# Mutating a minibinder against a bacterial aminopeptidase

The target was an aminopeptidase from Gammaproteobacteria, or possibly one domain of it.

Target sequence: MRKDKQQVIGEDITDDAIKLFLAVEPADDTPASLHKLVKAYRGLRIDDFVRFLDFFREAGYDLEAKNDQGEDFIALIQDQRHAEPYVEAVRAARG

Starting binder sequence: SEEEALEEFLKYLKENFEEGDESSRENFYKLQRRYKKYLKEAEGDEEEQKKIKKIYQKIIHILIQ

Folding the sequences together gives this model.
């Protein structure tokens, strides 16, 4: 039911608030795509992170971006406390 | 006032914010709720809304930079 899904997803914050994480830019050589993923992970609850990933893909950013050590988003965060839902969301978004 | 409450929140974050803990997310959602409320309460007062928006942007910079 669309009404039930809509009420659960994003009730507390707007699309514009989520898109702030698309606008963030790295201060170093980190790829922009990877930087945005990490910031969104740290700033958003899982339901809103899933919304962010839809915007992220729509904007053409790279879900598999890697730093100069060859580490992608999953490699960077997978051992962190409570990271599992975010790892699964990114895997699902990759297809 | 609402802008004063946001200034106090900004001051608190400048002194206490540590990226990467659970409170980072809570602060972001607290900010979003307050921002929505304060803009609505300042509806029709363009100068007050400008002040609220400026403080909001400073807080955003701290929380997601």
């Amino acid at each position: 039911m669309r009404k039930d899904k809509q009420q659960v997803i994003g009730e507390d914050i707007t699309d514009d608030a989520i898109k702030l994480f698309l606008a963030v830019e790295p201060a170093d050589d980190t790829p922009a795509s990877l930087h945005k993923l990490v910031k969104a992970y740290r700033g958003l609850r899982i339901d809103d992170f899933v919304r962010f990933l839809d915007f992220f893909r729509e904007a053409g950013y790279d879900l598999e971006a890697k730093n100069d050590q060859g580490e992608d988003f999953i490699a960077l965060i997978q051992d962190q406390r409570h990271a599992e839902p975010y790892v699964e969301a990114v895997r699902a978004a990759r297809g | 006032s609402e802008e004063e409450a946001l200034e106090e929140f900004l001051k608190y974050l400048k002194e206490n914010f540590e990226e990467g803990d659970e409170s980072s997310r809570e602060n972001f959602y607290k900010l979003q709720r307050r921002y929505k409320k304060y803009l609505k309460e300042a509806e029709g007062d363009e100068e007050e809304q400008k002040k609220i928006k400026k403080i909001y942007q400073k807080i955003i910079h701290i929380l997601i930079q």

All structures and binding outcomes here were predicted by a model, and none was measured.

## 1. K36->Q/Q65->H

The binder mutations K36->Q/Q65->H reduced predicted binding relative to the starting design, which remained the template. On helix 2, K36 had no stable partner, and glutamine only grazed target T14. At the binder's C-terminus, histidine traded a faint contact with target K39 for a place against target V24. These contacts did not explain the loss.

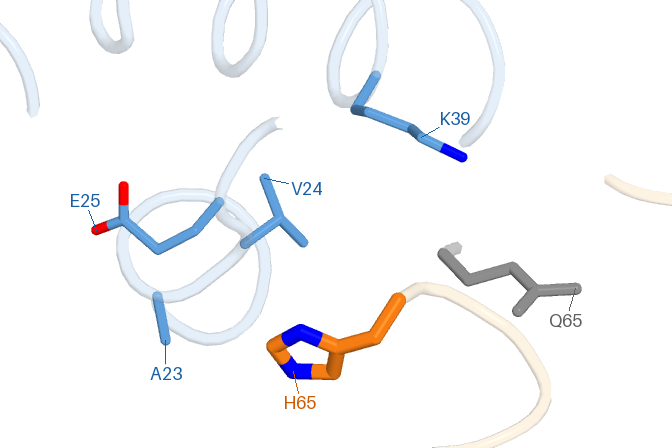
Q65->H, with the old side chain in gray, the new one in orange, and target A23, V24, E25 and K39 in blue. Each close-up shows one of several predicted models, with close polar atoms joined by dashes; the text goes by what most predictions agree on, which may be fewer bonds.

## 2. R33->K/Y56->A

R33->K/Y56->A gave a large predicted loss. Neither side chain at binder position 33 steadily touched the target, and alanine removed only a glancing contact between Y56, on helix 3, and target L20. The tyrosine may have supported the binder's own fold, but the interface offered little explanation.

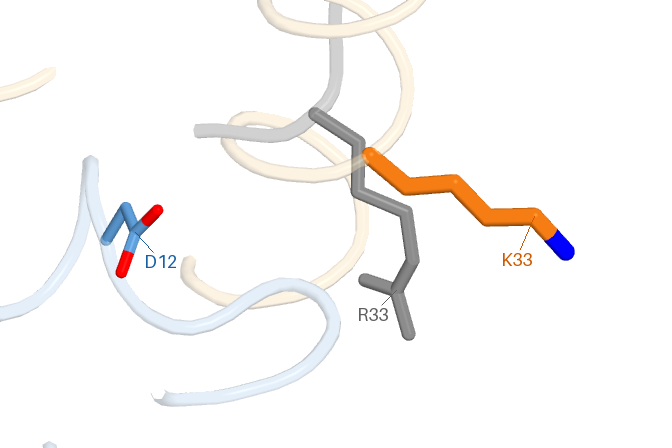
R33->K, shown with target D12.

## 3. G20->D/D21->P

With G20->D/D21->P, predicted binding was essentially unchanged, and the template was kept. The loop aspartate brushed target R42, as glycine had, while proline at the start of helix 2 made new, faint contacts with target Y41, R42 and Q80. Binder E19 gained a backbone hydrogen bond to target R42, and binder F28 reached target L20, so added contacts alone did not ensure a gain.

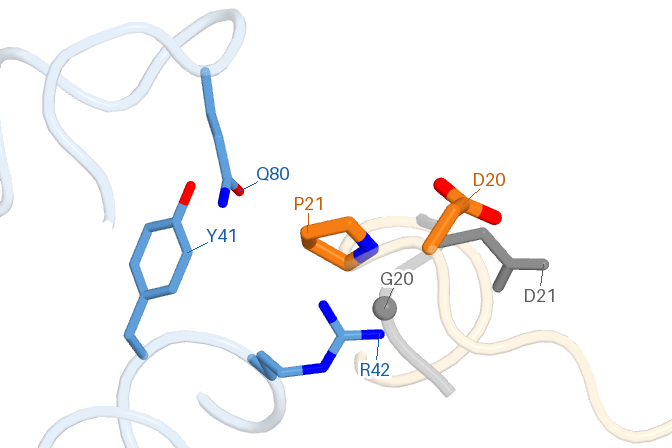
G20->D/D21->P near target Y41, R42 and Q80, with the old binder overlaid on the new pose.

## 4. F28->H/Q65->Y

The F28->H/Q65->Y candidate was a much poorer predicted binder. In the template, F28 on helix 2 lay against target A17, F21 and L44, a hydrophobic patch that would probably suit polar histidine less well. The model could not place this candidate reliably, leaving both new side chains' contacts unknown.

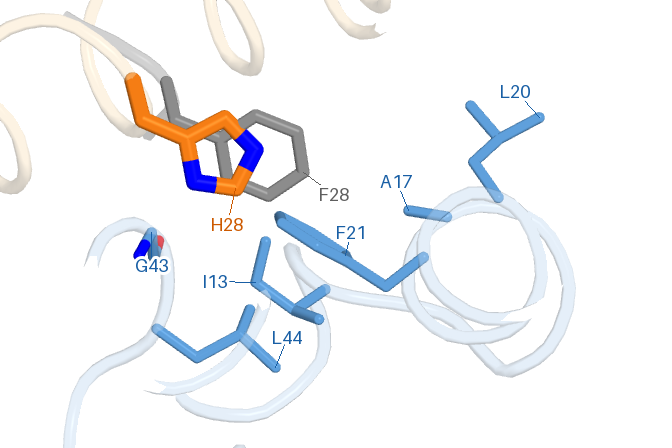
F28->H, shown with target A17, L20, F21 and L44.

## 5. I60->M/I64->Q

Predicted binding fell sharply with I60->M/I64->Q, both on helix 3. Methionine preserved the contact with target L20. Glutamine exchanged isoleucine's packing against target L20 and F21 for a hydrogen bond to the target L20 backbone and contact with target V24, plausibly poor compensation for uncovering a nonpolar surface.

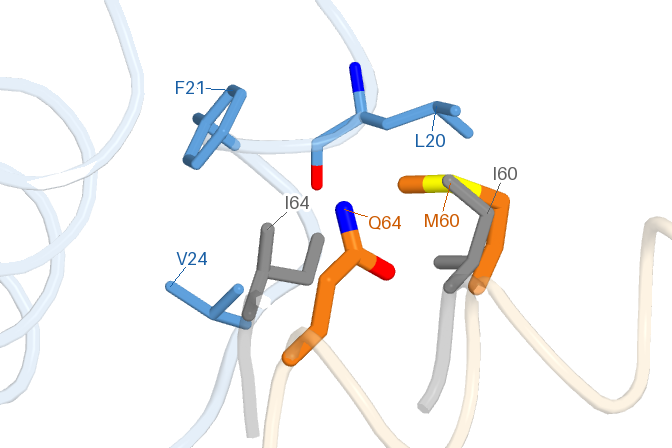
I60->M/I64->Q beside target L20, F21 and V24.

## 6. R25->Q/I64->Y

R25->Q/I64->Y was expected to be a much weaker binder. R25, on helix 2, had hydrogen-bonded to the backbone of target Y41 and L44. Glutamine kept the latter bond and added one to target Y86, but lacked arginine's reach and charge. Tyrosine at binder position 64 held target F21 but lost target L20, and binder Y29 and Q32 also lost some packing. Either mutation could have been responsible.

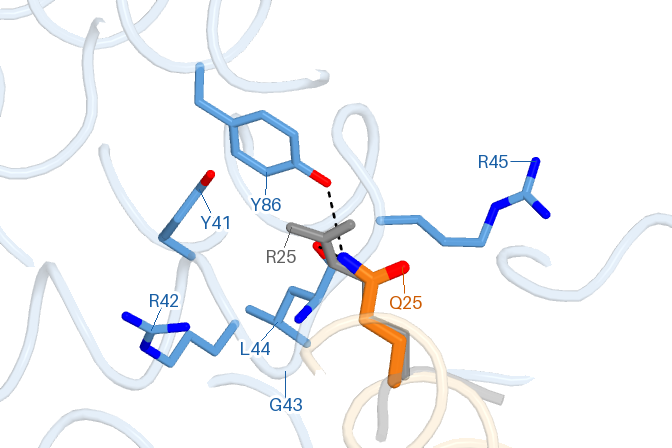
R25->Q among target Y41, G43, L44 and Y86.

## 7. S24->T/I60->V

S24->T/I60->V produced a predicted gain and became the template. Serine on helix 2 had skimmed target R42, and threonine skimmed target G43 as well. Valine still met target L20, which binder F28 now also reached. The smaller side chain may have let the helices settle around that leucine, although neither mutation was tested alone.

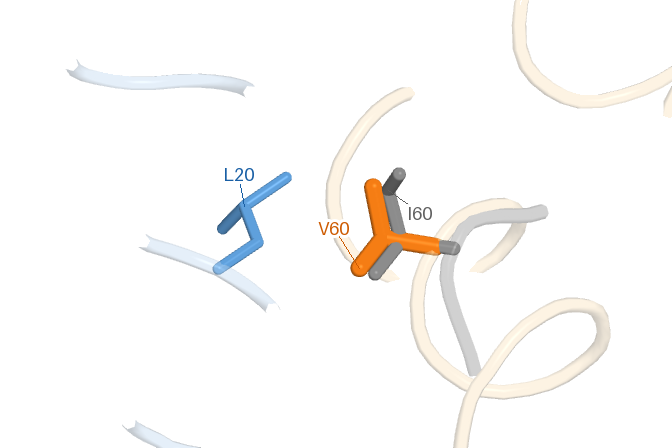
I60->V next to target L20.

## 8. K36->H/V60->A

Against the new template, K36->H/V60->A greatly reduced predicted binding. Binder position 36 merely moved its faint contact from target E11 to target T14. Alanine scarcely reached target L20, suggesting that it was too short to replace valine, though the histidine may also have contributed.

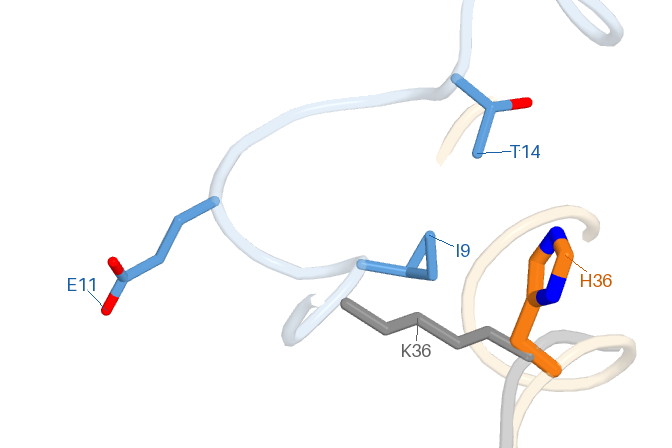
K36->H, shown with target I9, E11 and T14.

## 9. Y29->A/R33->P

A large predicted loss followed Y29->A/R33->P, with no dependable binding pose. Binder Y29 had rested against target I13, L44, R45 and D48, hydrogen-bonding to D48 and the R45 backbone. Alanine lacked both the ring and the hydroxyl. Binder R33 had no stable partner, but proline in the middle of helix 2 could have distorted it.

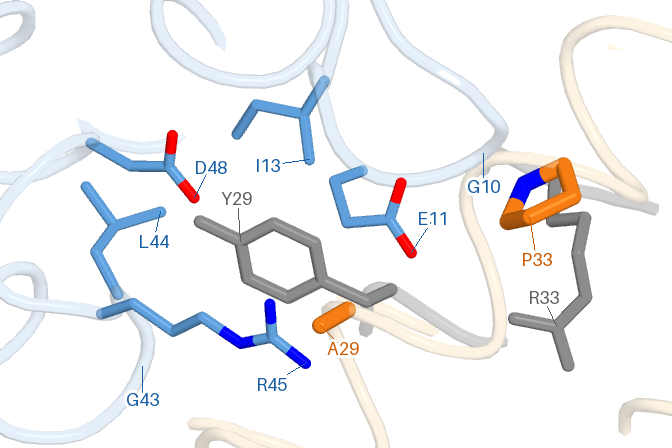
Y29->A/R33->P with target I13, L44, R45 and D48.

## 10. E19->D/Q65->N

E19->D/Q65->N made a poorer predicted binder. The binder's loop residue E19 had formed a salt bridge with target K39, which aspartate lost, probably because it carried the same charge on a shorter side chain. The terminal asparagine gained a backbone hydrogen bond to target K39 but gave up glutamine's packing against target V24.

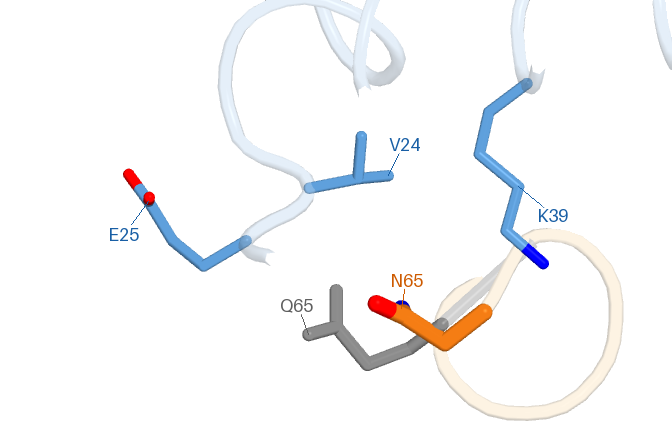
Q65->N near target V24, E25 and K39.

## 11. A42->L/D45->N

For A42->L/D45->N, predicted binding was much reduced. Neither position, on helix 2 and the following loop, steadily contacted the target before or after. Yet target L20 lost its contacts with binder F28 and I64 and met binder Y56 instead, suggesting an indirect effect on how the helices sat together.

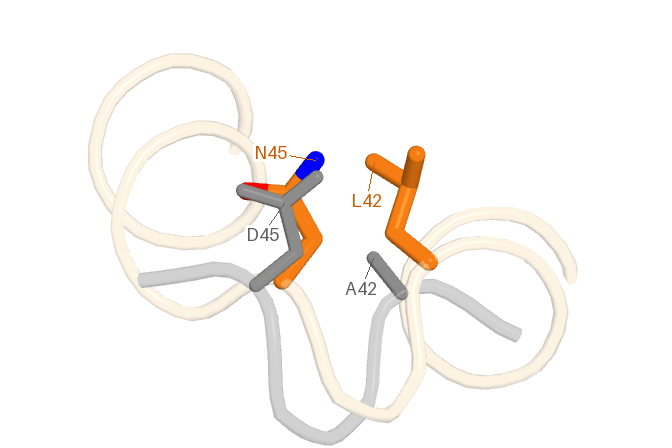
A42->L/D45->N, with the old binder overlaid on the new pose and no target residue close enough to draw.

## 12. T24->L/Y29->E

The T24->L/Y29->E candidate was expected to bind far more weakly. Leucine pressed more closely than threonine against target R42 and G43. Glutamate lost tyrosine's hydrogen bonds, retained only target R45, and may have been repelled by target D48. The binder shifted, and its new contacts with target I13 and L20 evidently did not compensate.

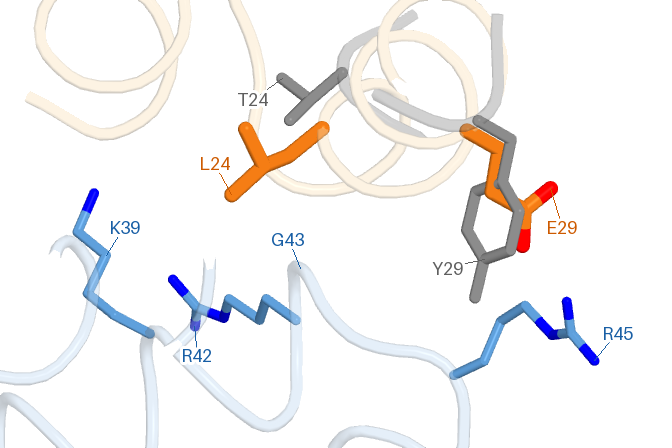
T24->L/Y29->E near target R42, G43 and R45, with the old binder overlaid on the new pose.

## 13. F28->V/Y56->N

F28->V/Y56->N brought a steep predicted loss, and the binder's placement became uncertain. Binder F28 had spanned target A17, L20, F21 and L44, whereas binder Y56 had only grazed target L20. Valine was hydrophobic but probably too small for the ring's space, although the asparagine's effect could not be separated.

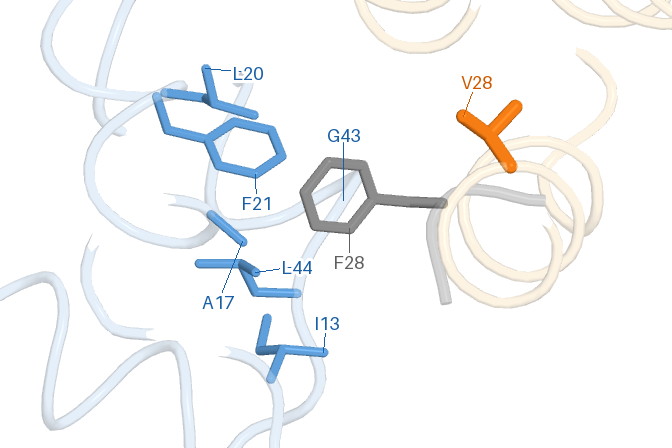
F28->V with target A17, L20, F21 and L44, the candidate overlaid on the template's pose.

## 14. Y29->S/Q65->F

Y29->S/Q65->F was a far poorer predicted binder. Serine reduced tyrosine's network to a light touch on target R45, and the pose moved. The terminal phenylalanine covered target A23 as well as V24. As with alanine and glutamate at binder position 29, the result suggested a need for the large ring, which a hydroxyl alone did not meet.

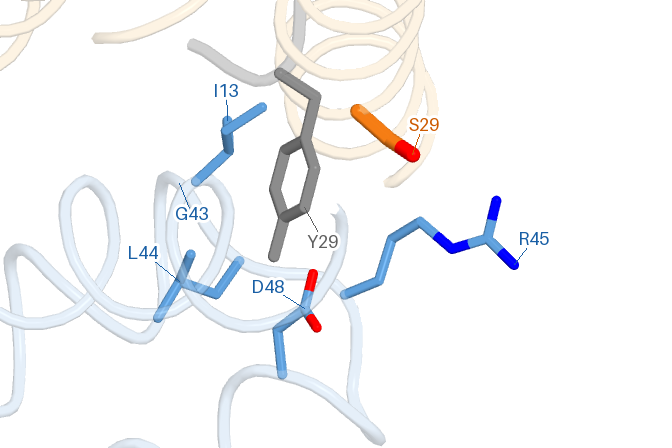
Y29->S among target I13, L44, R45 and D48.

## 15. E48->A/Q65->H

E48->A/Q65->H left predicted binding about the same and was not carried forward. Binder position 48, on helix 3, had no lasting target contact with either side chain. Histidine lay against target V24 just as glutamine had, consistent with a neutral exchange.

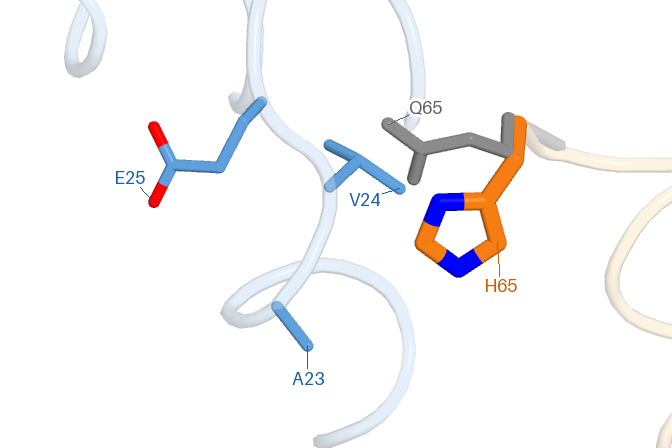
Q65->H beside target A23, V24 and E25.

## 16. K36->Q/Q65->H

Repeated on the template carrying T24 and V60, K36->Q/Q65->H gave a large predicted loss. Glutamine lost lysine's slight contact with target E11, while histidine left target V24 and only brushed target E25 and K39. Since H65 was tolerated in candidate 15, losing a positive charge near target E11 was a plausible cause, though such faint contacts were thin evidence.

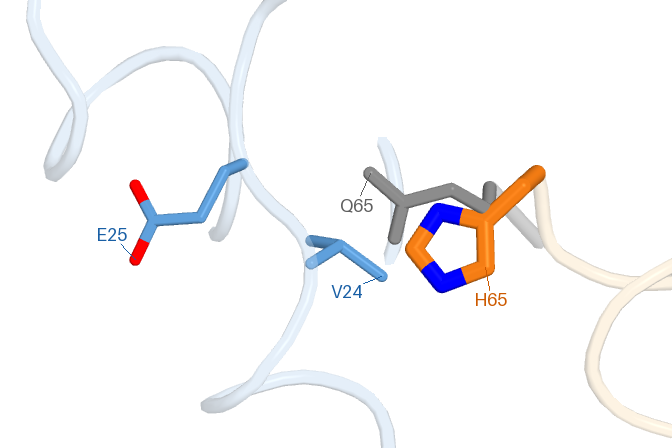
Q65->H, shown with target V24 and E25.

## 17. F28->V/Q32->L

Predicted binding dropped greatly with F28->V/Q32->L. Valine made no stable contact with the hydrophobic patch that phenylalanine had covered. One helical turn along, leucine kept glutamine's contact with target I13 but lost target A17. The binder shifted and formed new contacts with target R42, again suggesting that valine could not anchor the original pose.

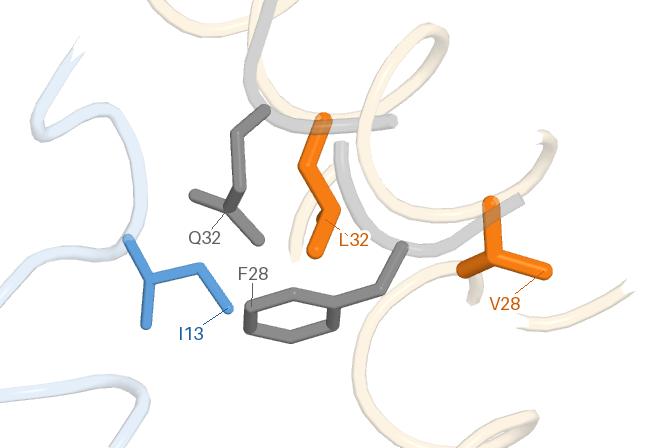
F28->V/Q32->L near target I13, with the old binder overlaid on the new pose.

## 18. R25->P/F28->R

R25->P/F28->R was expected to be a much weaker binder, and no reliable pose emerged. Proline could not supply arginine's hydrogen bonds to target Y86 or the backbone of target Y41 and L44. Arginine at binder position 28 put a charge where a ring had met nonpolar residues. Either change might have been enough to disrupt the interface.

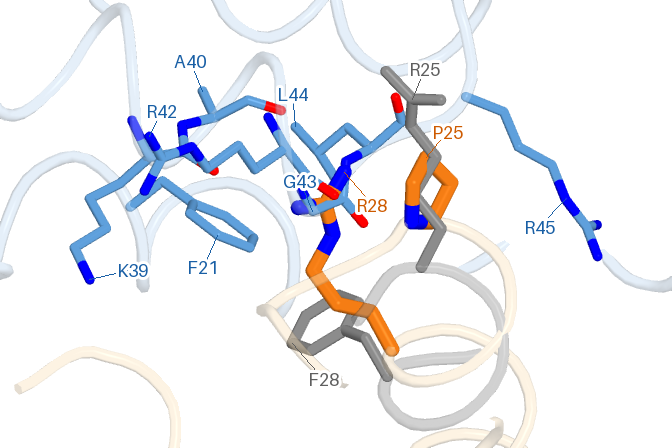
R25->P/F28->R with target F21, G43 and L44, the candidate overlaid on the template's pose.

## 19. D21->P/Q65->H

D21->P/Q65->H improved predicted binding, and both mutations were kept. Where aspartate had lacked a stable partner, proline rested against target R42, which also gained a salt bridge from binder E19. Histidine maintained the contact with target V24. Proline often suits the start of a helix and may have steadied this region. It had brought no gain alongside G20->D, however, so the improvement could be assigned only to the pair.

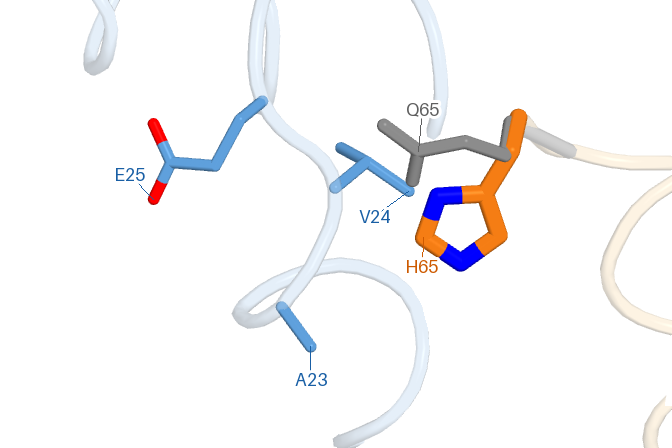
Q65->H next to target A23, V24 and E25.

## The best design

Candidate 19 was the best overall, carrying D21->P/S24->T/I60->V/Q65->H. It was a far better predicted binder than the starting design, and its interface was modelled with confidence.

Final sequence: SEEEALEEFLKYLKENFEEGPESTRENFYKLQRRYKKYLKEAEGDEEEQKKIKKIYQKIVHILIH

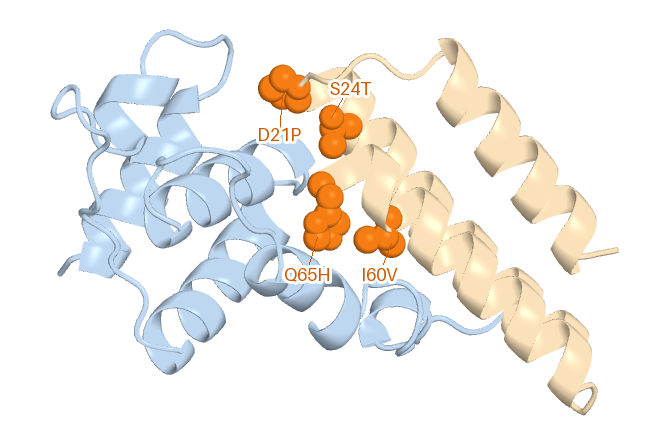
The whole final complex, with the target in pale blue, the binder in pale orange and the side chains that differ from the start as orange spheres.

## What this target wants from a binder

The predictions favored keeping the central residues of binder helix 2, although every inference came from paired mutations. Position 28 suited a large nonpolar ring over target A17, L20, F21 and L44. Position 29 suited tyrosine, which combined broad packing with hydrogen bonds to target D48 and the target R45 backbone. Arginine at position 25 reached the backbone of target Y41 and L44, while glutamine at position 32 covered target I13 and A17.

On helix 3, the favored side chains were branched and hydrophobic: valine at position 60 against target L20, and isoleucine at position 64 against target L20, F21 and V24. At the rim, the best design used glutamate at position 19 to bridge target K39 and R42, with binder P21 and T24 also meeting that arginine. It kept binder K36, now against target G10, and placed binder H65 on target V24.

The predictions disfavored candidates that shrank or charged the aromatic anchors, replaced binder R25 or K36, shortened binder E19, or put alanine at position 60 or a polar group at position 64. Mutations with little or no target contact also brought large predicted losses, so the residues behind the interface deserved care as well.